Redesigning a minibinder for a fungal RanBD1 domain, substitution by substitution

The target, a RanBD1 domain-containing protein from Basidiomycota: MSDDRERQLLQQQQQQRADDKTSVVAQMRCKIFLQQHHSVWKSLGTGKLKLFHSLPSGTKQLVVDSDKGGGKTVISTIVLTDGVERVGKTGVAIELSDQGDRTGIVYMLQMKTEQSATGLFEQLLVGTDRAKR

The starting design, a 92-residue minibinder: SLKFNFDSSSEEKFTLGVSLFRIAKSLPDDEENEELKKAMAELADSLMYDDDDDDDGEEVAKILEKLISNMSPRIREKFLSILKEIGVIQSN

Modelled complex:
């Protein structure tokens, strides 16, 4: 009885996650920088970003894969809207989150064009973040 | 008295460019600061876009000295403090 109920609850939880529909709303190449101390930036090279939106949860996830190391993922974060900043014409800064909290770990993503940075920034601000909960 | 510790690598150019942009954004949007903000933003964009490996550190230093000479004493003090913090200049 209790084992069957526990298994059913786990299946329901997995079904609820599978009910979210995830779409890629931005995909582009970028330069990747990691913030060191005192606003010094270290280059991590080039890579490809993808921004995912999930409904009905409303979550936004940014994934950035580096060209180094055979496409290693260097950024995977839930986006908090007050953790993003537009920097110059082509830069977008993003702070990593952990379980809804800010980590203080910041990356800069530099796009090839101002239009790409604007498009990414607008998508990063769409919808709600965890603060509405 | 100012000693620039700037080697014009693309990493150091990017770091300086981000800092210049943020300082320019922090200045009031008024007539007094308009030309300074524009000059700082233009240099910042040039530094952030620059991915060549030319050694232009002396030219950047000359531009920085010109920008500093055009700042009010209060803005200059803040600007130099940030340049020290990011490692572009050393203490006087």
């Amino acid at each position: 009885m209790s084992d069957d109920r526990e298994r059913q609850l786990l299946q329901q939880q997995q079904q609820q996650r599978a009910d979210d529909k995830t779409s890629v709303v931005a995909q582009m190449r970028c330069k990747i920088f990691l913030q060191q101390h005192h606003s010094v930036w270290k280059s991590l090279g080039t890579g490809k970003l993808k921004l995912f939106h999930s409904l009905p949860s409303g979550t936004k996830q940014l994934v950035v894969d580096s060209d180094k190391g055979g496409g290693k993922t260097v950024i995977s974060t839930i986006v908090l809207t007050d953790g993003v900043e537009r920097v110059g014409k082509t830069g977008v800064a993003i702070e990593l989150s952990d379980q809804g909290d800010r980590t203080g770990i910041v990356y800069m993503l530099q796009m090839k064009t101002e239009q790409s940075a604007t498009g990414l920034f607008e998508q990063l601000l769409v919808g709600t973040d965890r603060a509405k909960r | 008295s100012l000693k620039f510790n700037f080697d014009s690598s693309s990493e150091e150019k990017f770091t300086l460019g981000v800092s210049l942009f943020r300082i320019a954004k922090s200045l009031p949007d008024d007539e007094e600061n308009e030309e300074l903000k524009k000059a700082m933003a233009e240099l910042a964009d040039s530094l952030m876009y620059d991915d060549d490996d030319d050694d232009d550190g002396e030219e950047v230093a000359k531009i920085l000295e010109k920008l500093i000479s055009n700042m009010s004493p209060r803005i200059r003090e803040k600007f130099l403090s940030i340049l020290k913090e990011i490692g572009v200049i050393q203490s006087n």

The site lay mostly on the target's strands, taking in F33, V40 to S43, E85 to V87, M108 and Q110, with loop residues such as S39, G88 and K89 alongside. The binder met it chiefly with helix 1, helped by helices 2 and 4. Each design was built on the best one so far, the template, and compared with it. All structures and binding effects here were computed, and none has been tested experimentally.

Design 1. T15S shortened a helix 1 threonine that rested against the target's V40 and hydrogen-bonded to the backbone of W41. The model predicted greatly improved binding. Serine kept the hydrogen bond but gave up V40, which was now met by the binder's E85, on helix 4. Dropping the methyl group may have let the surfaces settle together while sparing the useful hydroxyl. This design became the template.

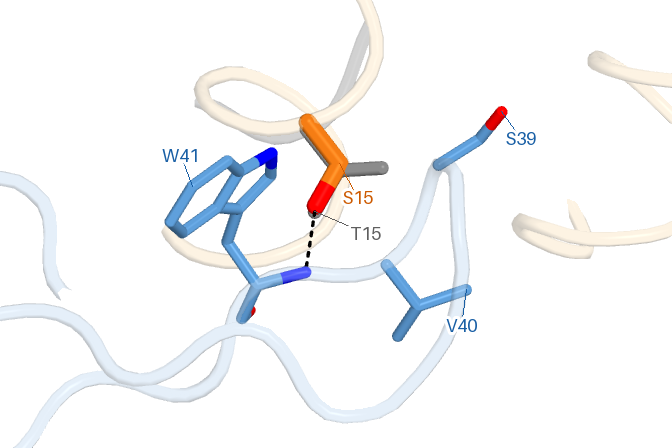
T15S beside the target's S39, V40 and W41, with the old side chain in gray, the new one in orange and target residues in blue. In every panel, a dashed line is a polar contact in that particular model; only those that persist from model to model count as bonds in the text.

Design 2. E11D/F21Y changed both ends of the helix 1 contact surface. The binder's E11 lay against the target's K42 and S43, hydrogen-bonding to the S43 backbone, while its F21 covered V87 and G88. Predicted affinity exceeded the template's. Both new residues kept the same partners, so the contacts did not explain the gain or show which substitution supplied it. The pair was carried forward.

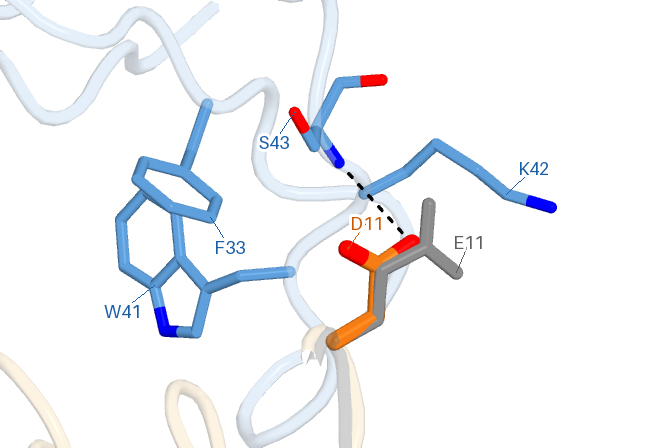
E11D with the target's F33, W41, K42 and S43.

Design 3. S15H put an imidazole ring in place of the serine bonded to the target's W41 backbone. The computed binding call was a large loss. The binder could no longer be placed reliably on the target. A ring probably needed more room than was available so close to the strand.

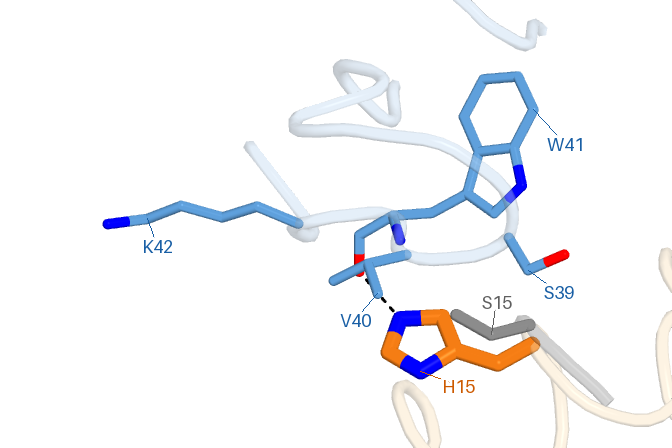
S15H next to target residues S39 to K42.

Design 4. K25E reversed the charge of a helix 1 lysine that only grazed the target's R86. Modeled binding was essentially unaltered, and the template stayed. The glutamate sat near the target's like-charged E85, and the binder's D11 no longer nestled against S43. Position 25 was perhaps peripheral enough for a flexible side chain to tolerate the repulsion.

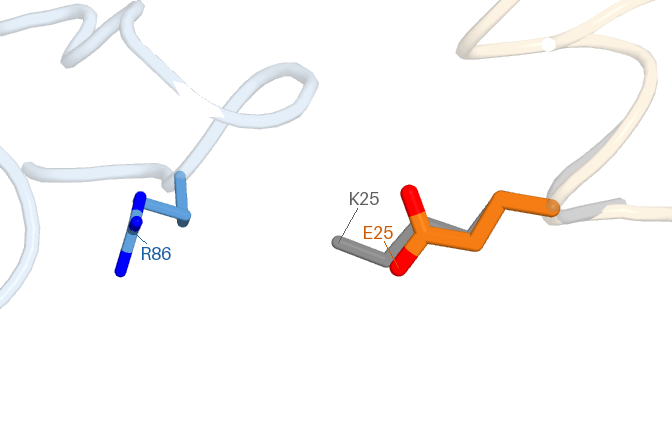
K25E and the target's R86.

Design 5. S15E/Y21R introduced charges at the serine bonded to the target's W41 and the tyrosine lying over V87 and G88. Expected affinity trailed the template's by a wide margin, and no dependable complex emerged. Glutamate may have crowded the strand, and arginine may have suited the nonpolar patch poorly, but their effects could not be separated.

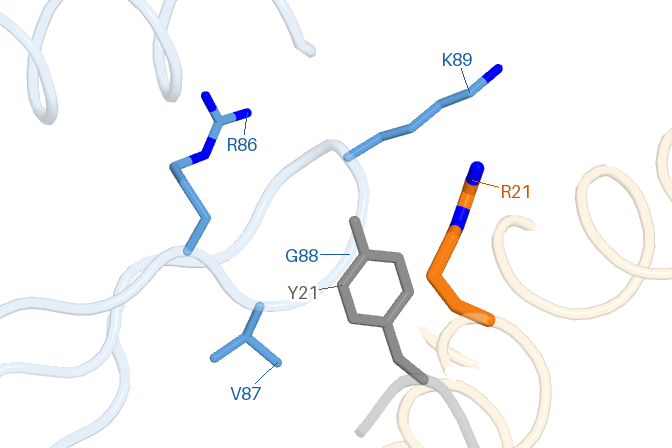
Y21R beside target residues R86 to K89.

Design 6. S15W/R22Y placed aromatic rings at the same serine and at the helix 1 arginine that formed a salt bridge with the target's E85. The predicted result was a heavy loss, with the binder's position left uncertain. Since histidine alone had been so disruptive at 15, the larger tryptophan was a plausible cause, though a cost from R22Y could not be excluded.

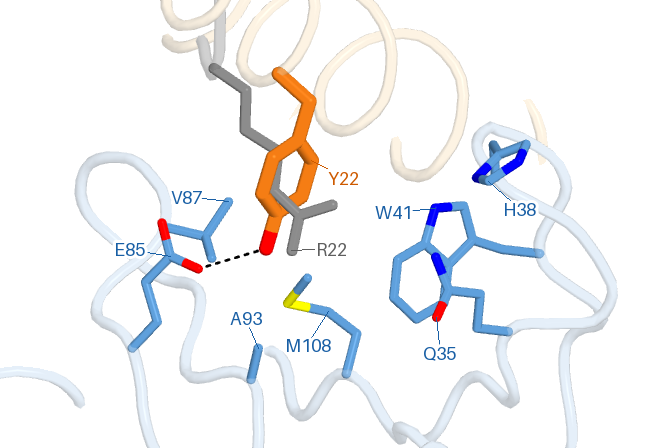
R22Y among the target's Q35, H38, W41, E85 and V87.

Design 7. I82T made a helix 4 residue smaller and more polar where it just brushed the target's S39. The model indicated about the same binding, so the template was retained. Threonine made equally faint contact, suggesting that the interface relied little on this side chain.

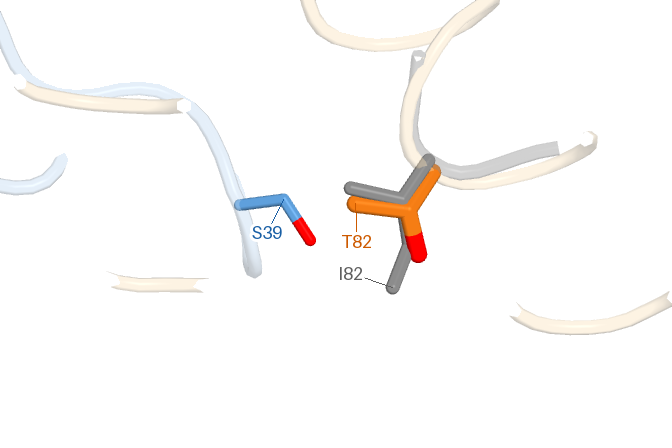
I82T near the target's S39.

Design 8. S19D/E85R altered the binder's S19, on helix 1 at the fringe of the target's S39, and the binder's E85, which leaned on V40. Computed affinity fell below the template's. D19 gained a hydrogen bond and closer contact with S39, but R85 found no lasting partner. The binder's I86 also lost S39, and its D45 lost a salt bridge to K89. The new bond apparently could not repay those losses, whichever substitution caused them.

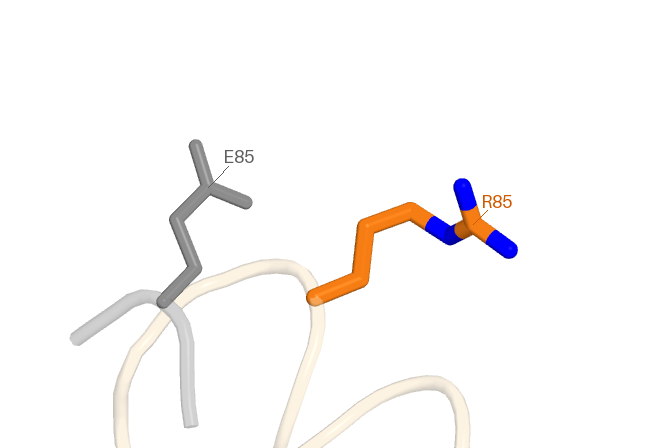
The binder's E85R, with the old binder laid onto the new pose and no target residue close enough to draw.

Design 9. F14K/R22M replaced the helix 1 phenylalanine nested among the target's F33, W41, M108 and Q110, along with the arginine paired with the target's E85. The modeled call was a severe loss, and no trustworthy binding arrangement was found. Burying a lysine in that largely hydrophobic pocket would likely be costly, although R22M may have contributed.

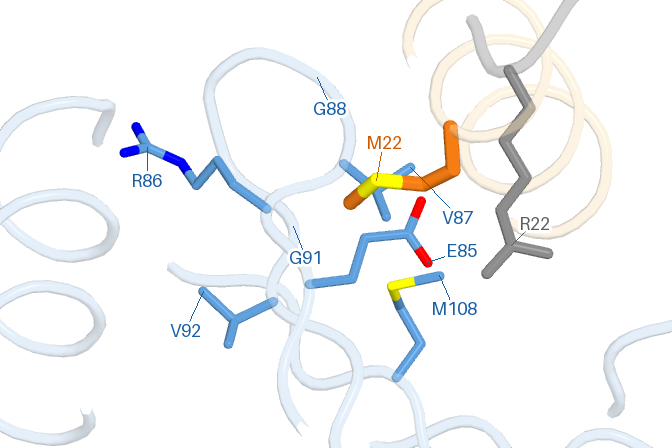
R22M near the target's E85 to G88 and M108, with the variant laid onto the earlier design's pose.

Design 10. Y21K exchanged the ring over the target's V87 and G88 for a flexible, charged chain. The model predicted impaired binding. Lysine reached G88 but not V87, and the binder's V18 lost V87 as well. Leaving that hydrophobic side chain less well covered was the likely cost.

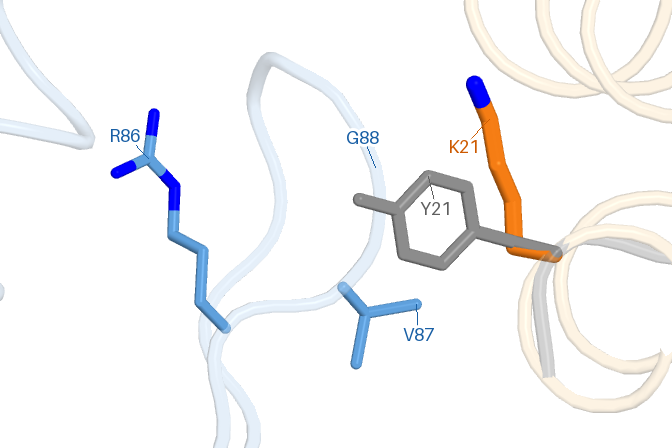
Y21K with the target's R86, V87 and G88.

Design 11. D11H/K25Y changed the aspartate that met the target's K42 and bonded to the S43 backbone, plus the lysine at the edge of R86. Predicted affinity was far below the template's. H11 merely skimmed W41 and S43, without the hydrogen bond, and Y25 made no consistent contact. Given the earlier tolerance at 25, losing the acidic anchor at 11 seemed the likelier cause, though it was not tested alone.

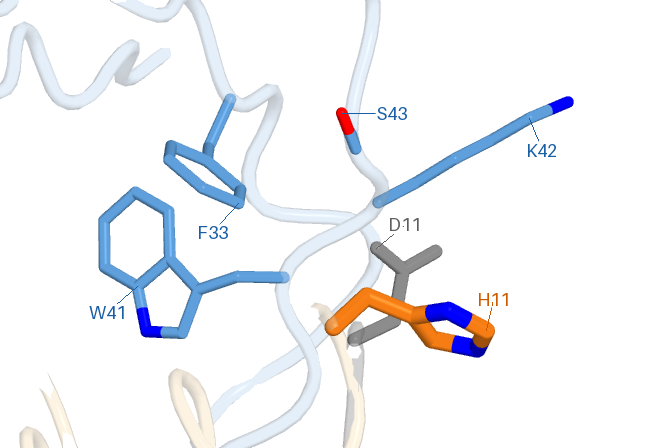
D11H beside the target's F33, W41, K42 and S43.

Design 12. S15A/I82F removed the hydroxyl bonded to the target's W41 backbone and enlarged the helix 4 residue bordering S39. The computed call was a large loss, and the model could not settle on a placement. Alanine could hardly have been too big, so either the missing hydrogen bond mattered, phenylalanine crowded the target's loop, or both.

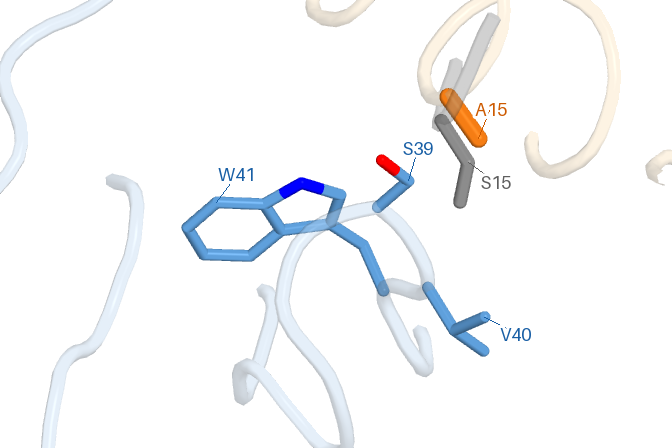
S15A with the target's S39, V40 and W41.

Design 13. E85D shortened the binder's helix 4 glutamate, which lay against the target's V40. Modeled binding was little changed, and the substitution was not kept. Aspartate made only glancing contact with H38 and V40, which suggested that a snug fit there was dispensable, at least with the negative charge preserved.

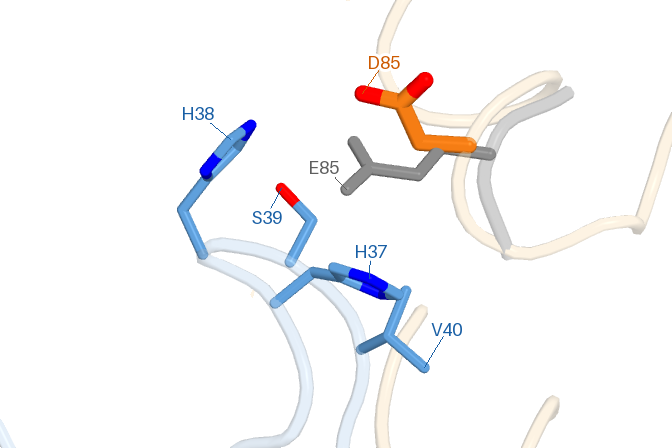
The binder's E85D near target residues H37 to V40.

Design 14. Y21V/D51G trimmed the tyrosine covering the target's V87 and G88 and replaced a binder loop aspartate that had no regular partner. Expected affinity roughly equaled the template's, and neither substitution was adopted. Valine still reached both target residues, while G51 stayed uninvolved. Set beside the lysine result, this suggested that nonpolar coverage mattered more at 21 than a ring did.

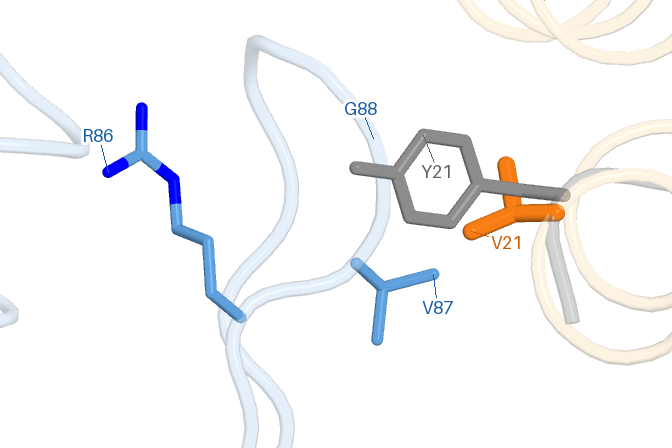
Y21V against the target's R86, V87 and G88.

Design 15. R22M/D45N neutralized two salt-bridging binder residues: R22, paired with the target's E85, and D45 on helix 2, paired with K89. The predicted call was a steep loss. M22 lay against V87, and N45 stayed beside K89, hydrogen-bonding to its backbone. The binder's K25 picked up a salt bridge to the target's E85, but its I86 lost S39. The replacements apparently could not stand in for the original charges, though the blame could not be divided.

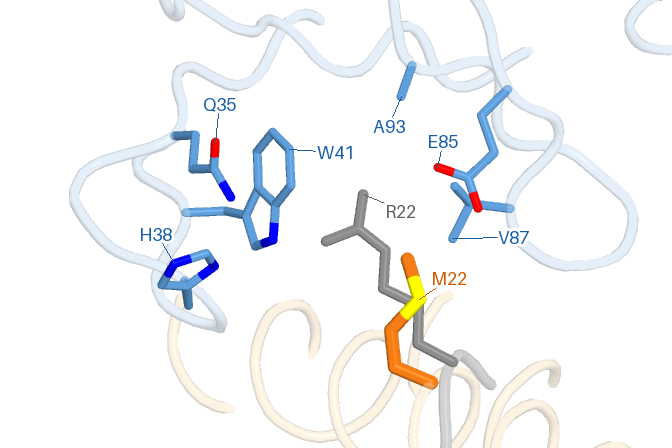
R22M among the target's Q35, H38, W41, E85 and V87.

Design 16. V18I enlarged the helix 1 valine seated against the target's W41, V87 and M108. The model showed no real change in binding, leaving the template in place. Isoleucine met the same residues, so the patch seemed to accept an extra carbon without rewarding it.

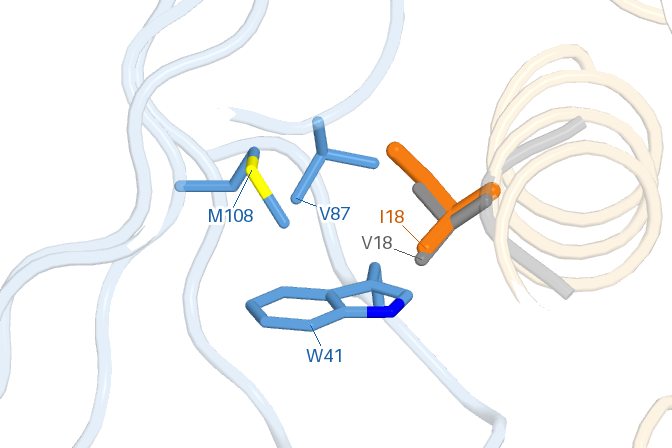
V18I with the target's W41, V87 and M108.

Design 17. R22K substituted another basic residue for the arginine bridged to the target's E85. Computed affinity about matched the template's, and arginine was retained. Lysine only just reached that glutamate. A tight salt bridge from 22 therefore looked unnecessary, and a positive charge nearby may have been enough.

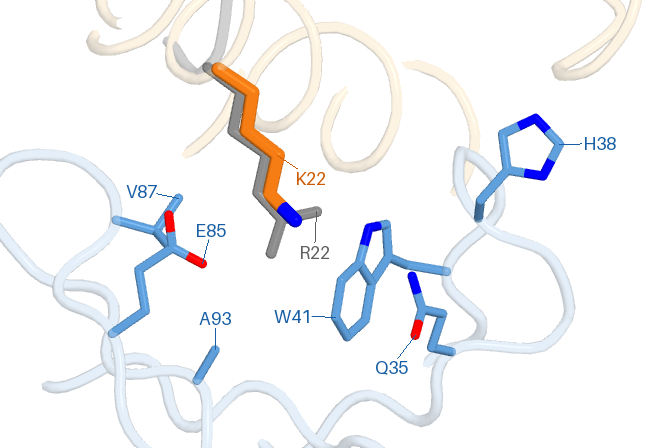
R22K near the target's Q35, H38, W41, E85 and V87.

Design 18. V18D/E85L put an acid at the valine facing the target's W41, V87 and M108, and a leucine at the binder glutamate next to V40. The modeled call was a major loss, with no credible docking. A carboxylate stripped of water against that hydrophobic patch was the likely problem, although E85L was never examined separately.

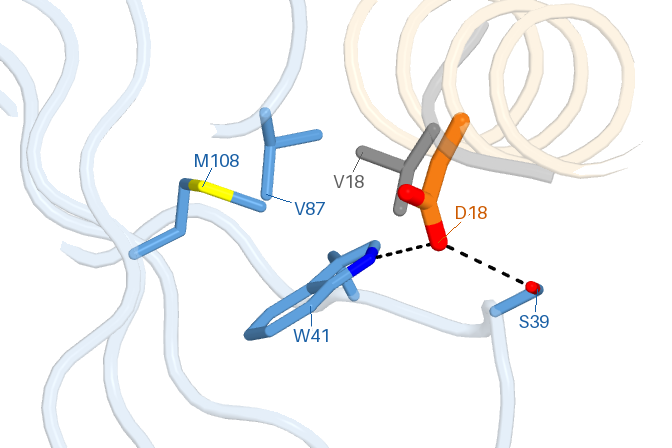
V18D beside the target's S39, W41, V87 and M108.

Design 19. K25R/Y49A changed the lysine that grazed the target's R86 and a binder loop tyrosine in loose contact with T90, Q110, M111 and K112. The model predicted improved binding. R25 formed a salt bridge with the target's E85 and a hydrogen bond to the R86 backbone, while A49 had no persistent contact. Arginine's reach and extra hydrogen-bond donors offered a plausible explanation, but removing the tyrosine may also have helped. Both substitutions were kept.

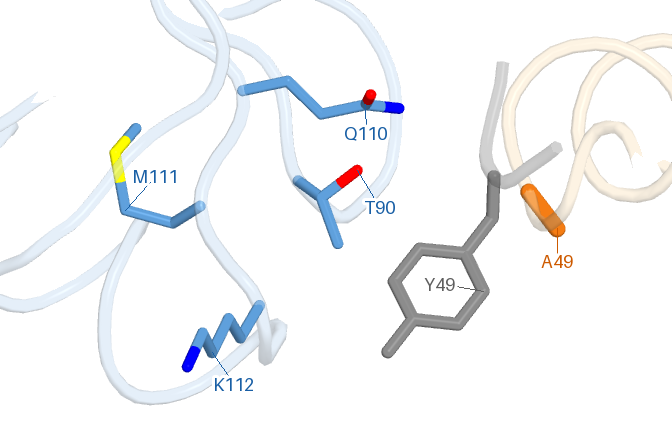
Y49A with the target's T90, Q110, M111 and K112.

Design 19 was the best overall. It carried E11D/T15S/F21Y/K25R/Y49A, had a confidently modeled interface, and was predicted to bind far better than the starting design.

Its sequence: SLKFNFDSSSDEKFSLGVSLYRIARSLPDDEENEELKKAMAELADSLMADDDDDDDGEEVAKILEKLISNMSPRIREKFLSILKEIGVIQSN

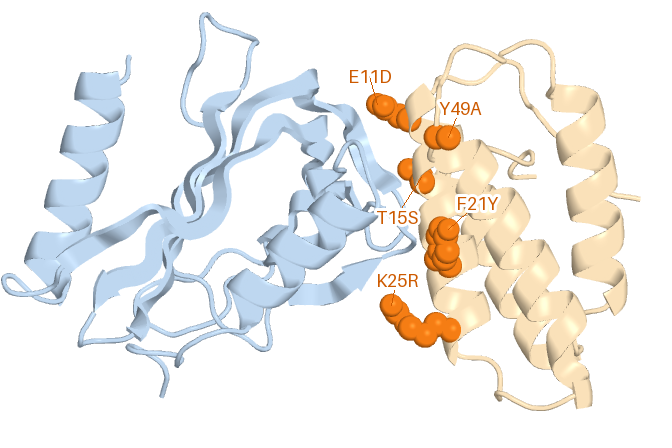
The final complex, with the target in pale blue, the binder in pale orange and side chains that differ from the start as orange spheres.

The predictions favored a binder whose helix 1 laid a nonpolar face against the target's strands. That meant phenylalanine at 14 for the pocket of F33, W41, M108 and Q110, valine or isoleucine at 18, and tyrosine or valine at 21 to cover V87 and G88. Beside that face, they favored a small hydroxyl at 15, preferably serine, for the target's W41 backbone, and an acid at 11 for the S43 backbone next to K42.

Around the edge, the models favored complementary charges: arginine or lysine at 22 and arginine at 25 facing the target's E85, and aspartate at 45 facing K89. The binder's M48 added a backbone hydrogen bond to Q110, while its E85 and I86 met the target around S39. Either acid served at binder position 85.

The things to avoid, by these predictions, were bulk or loss of the hydroxyl at 15, charge at 14, 18 or 21, histidine at 11, and neutralizing 22 and 45 together. Only histidine at 15 and lysine at 21 were shown to be unfavorable on their own, so the other cautions remained inferences from paired substitutions.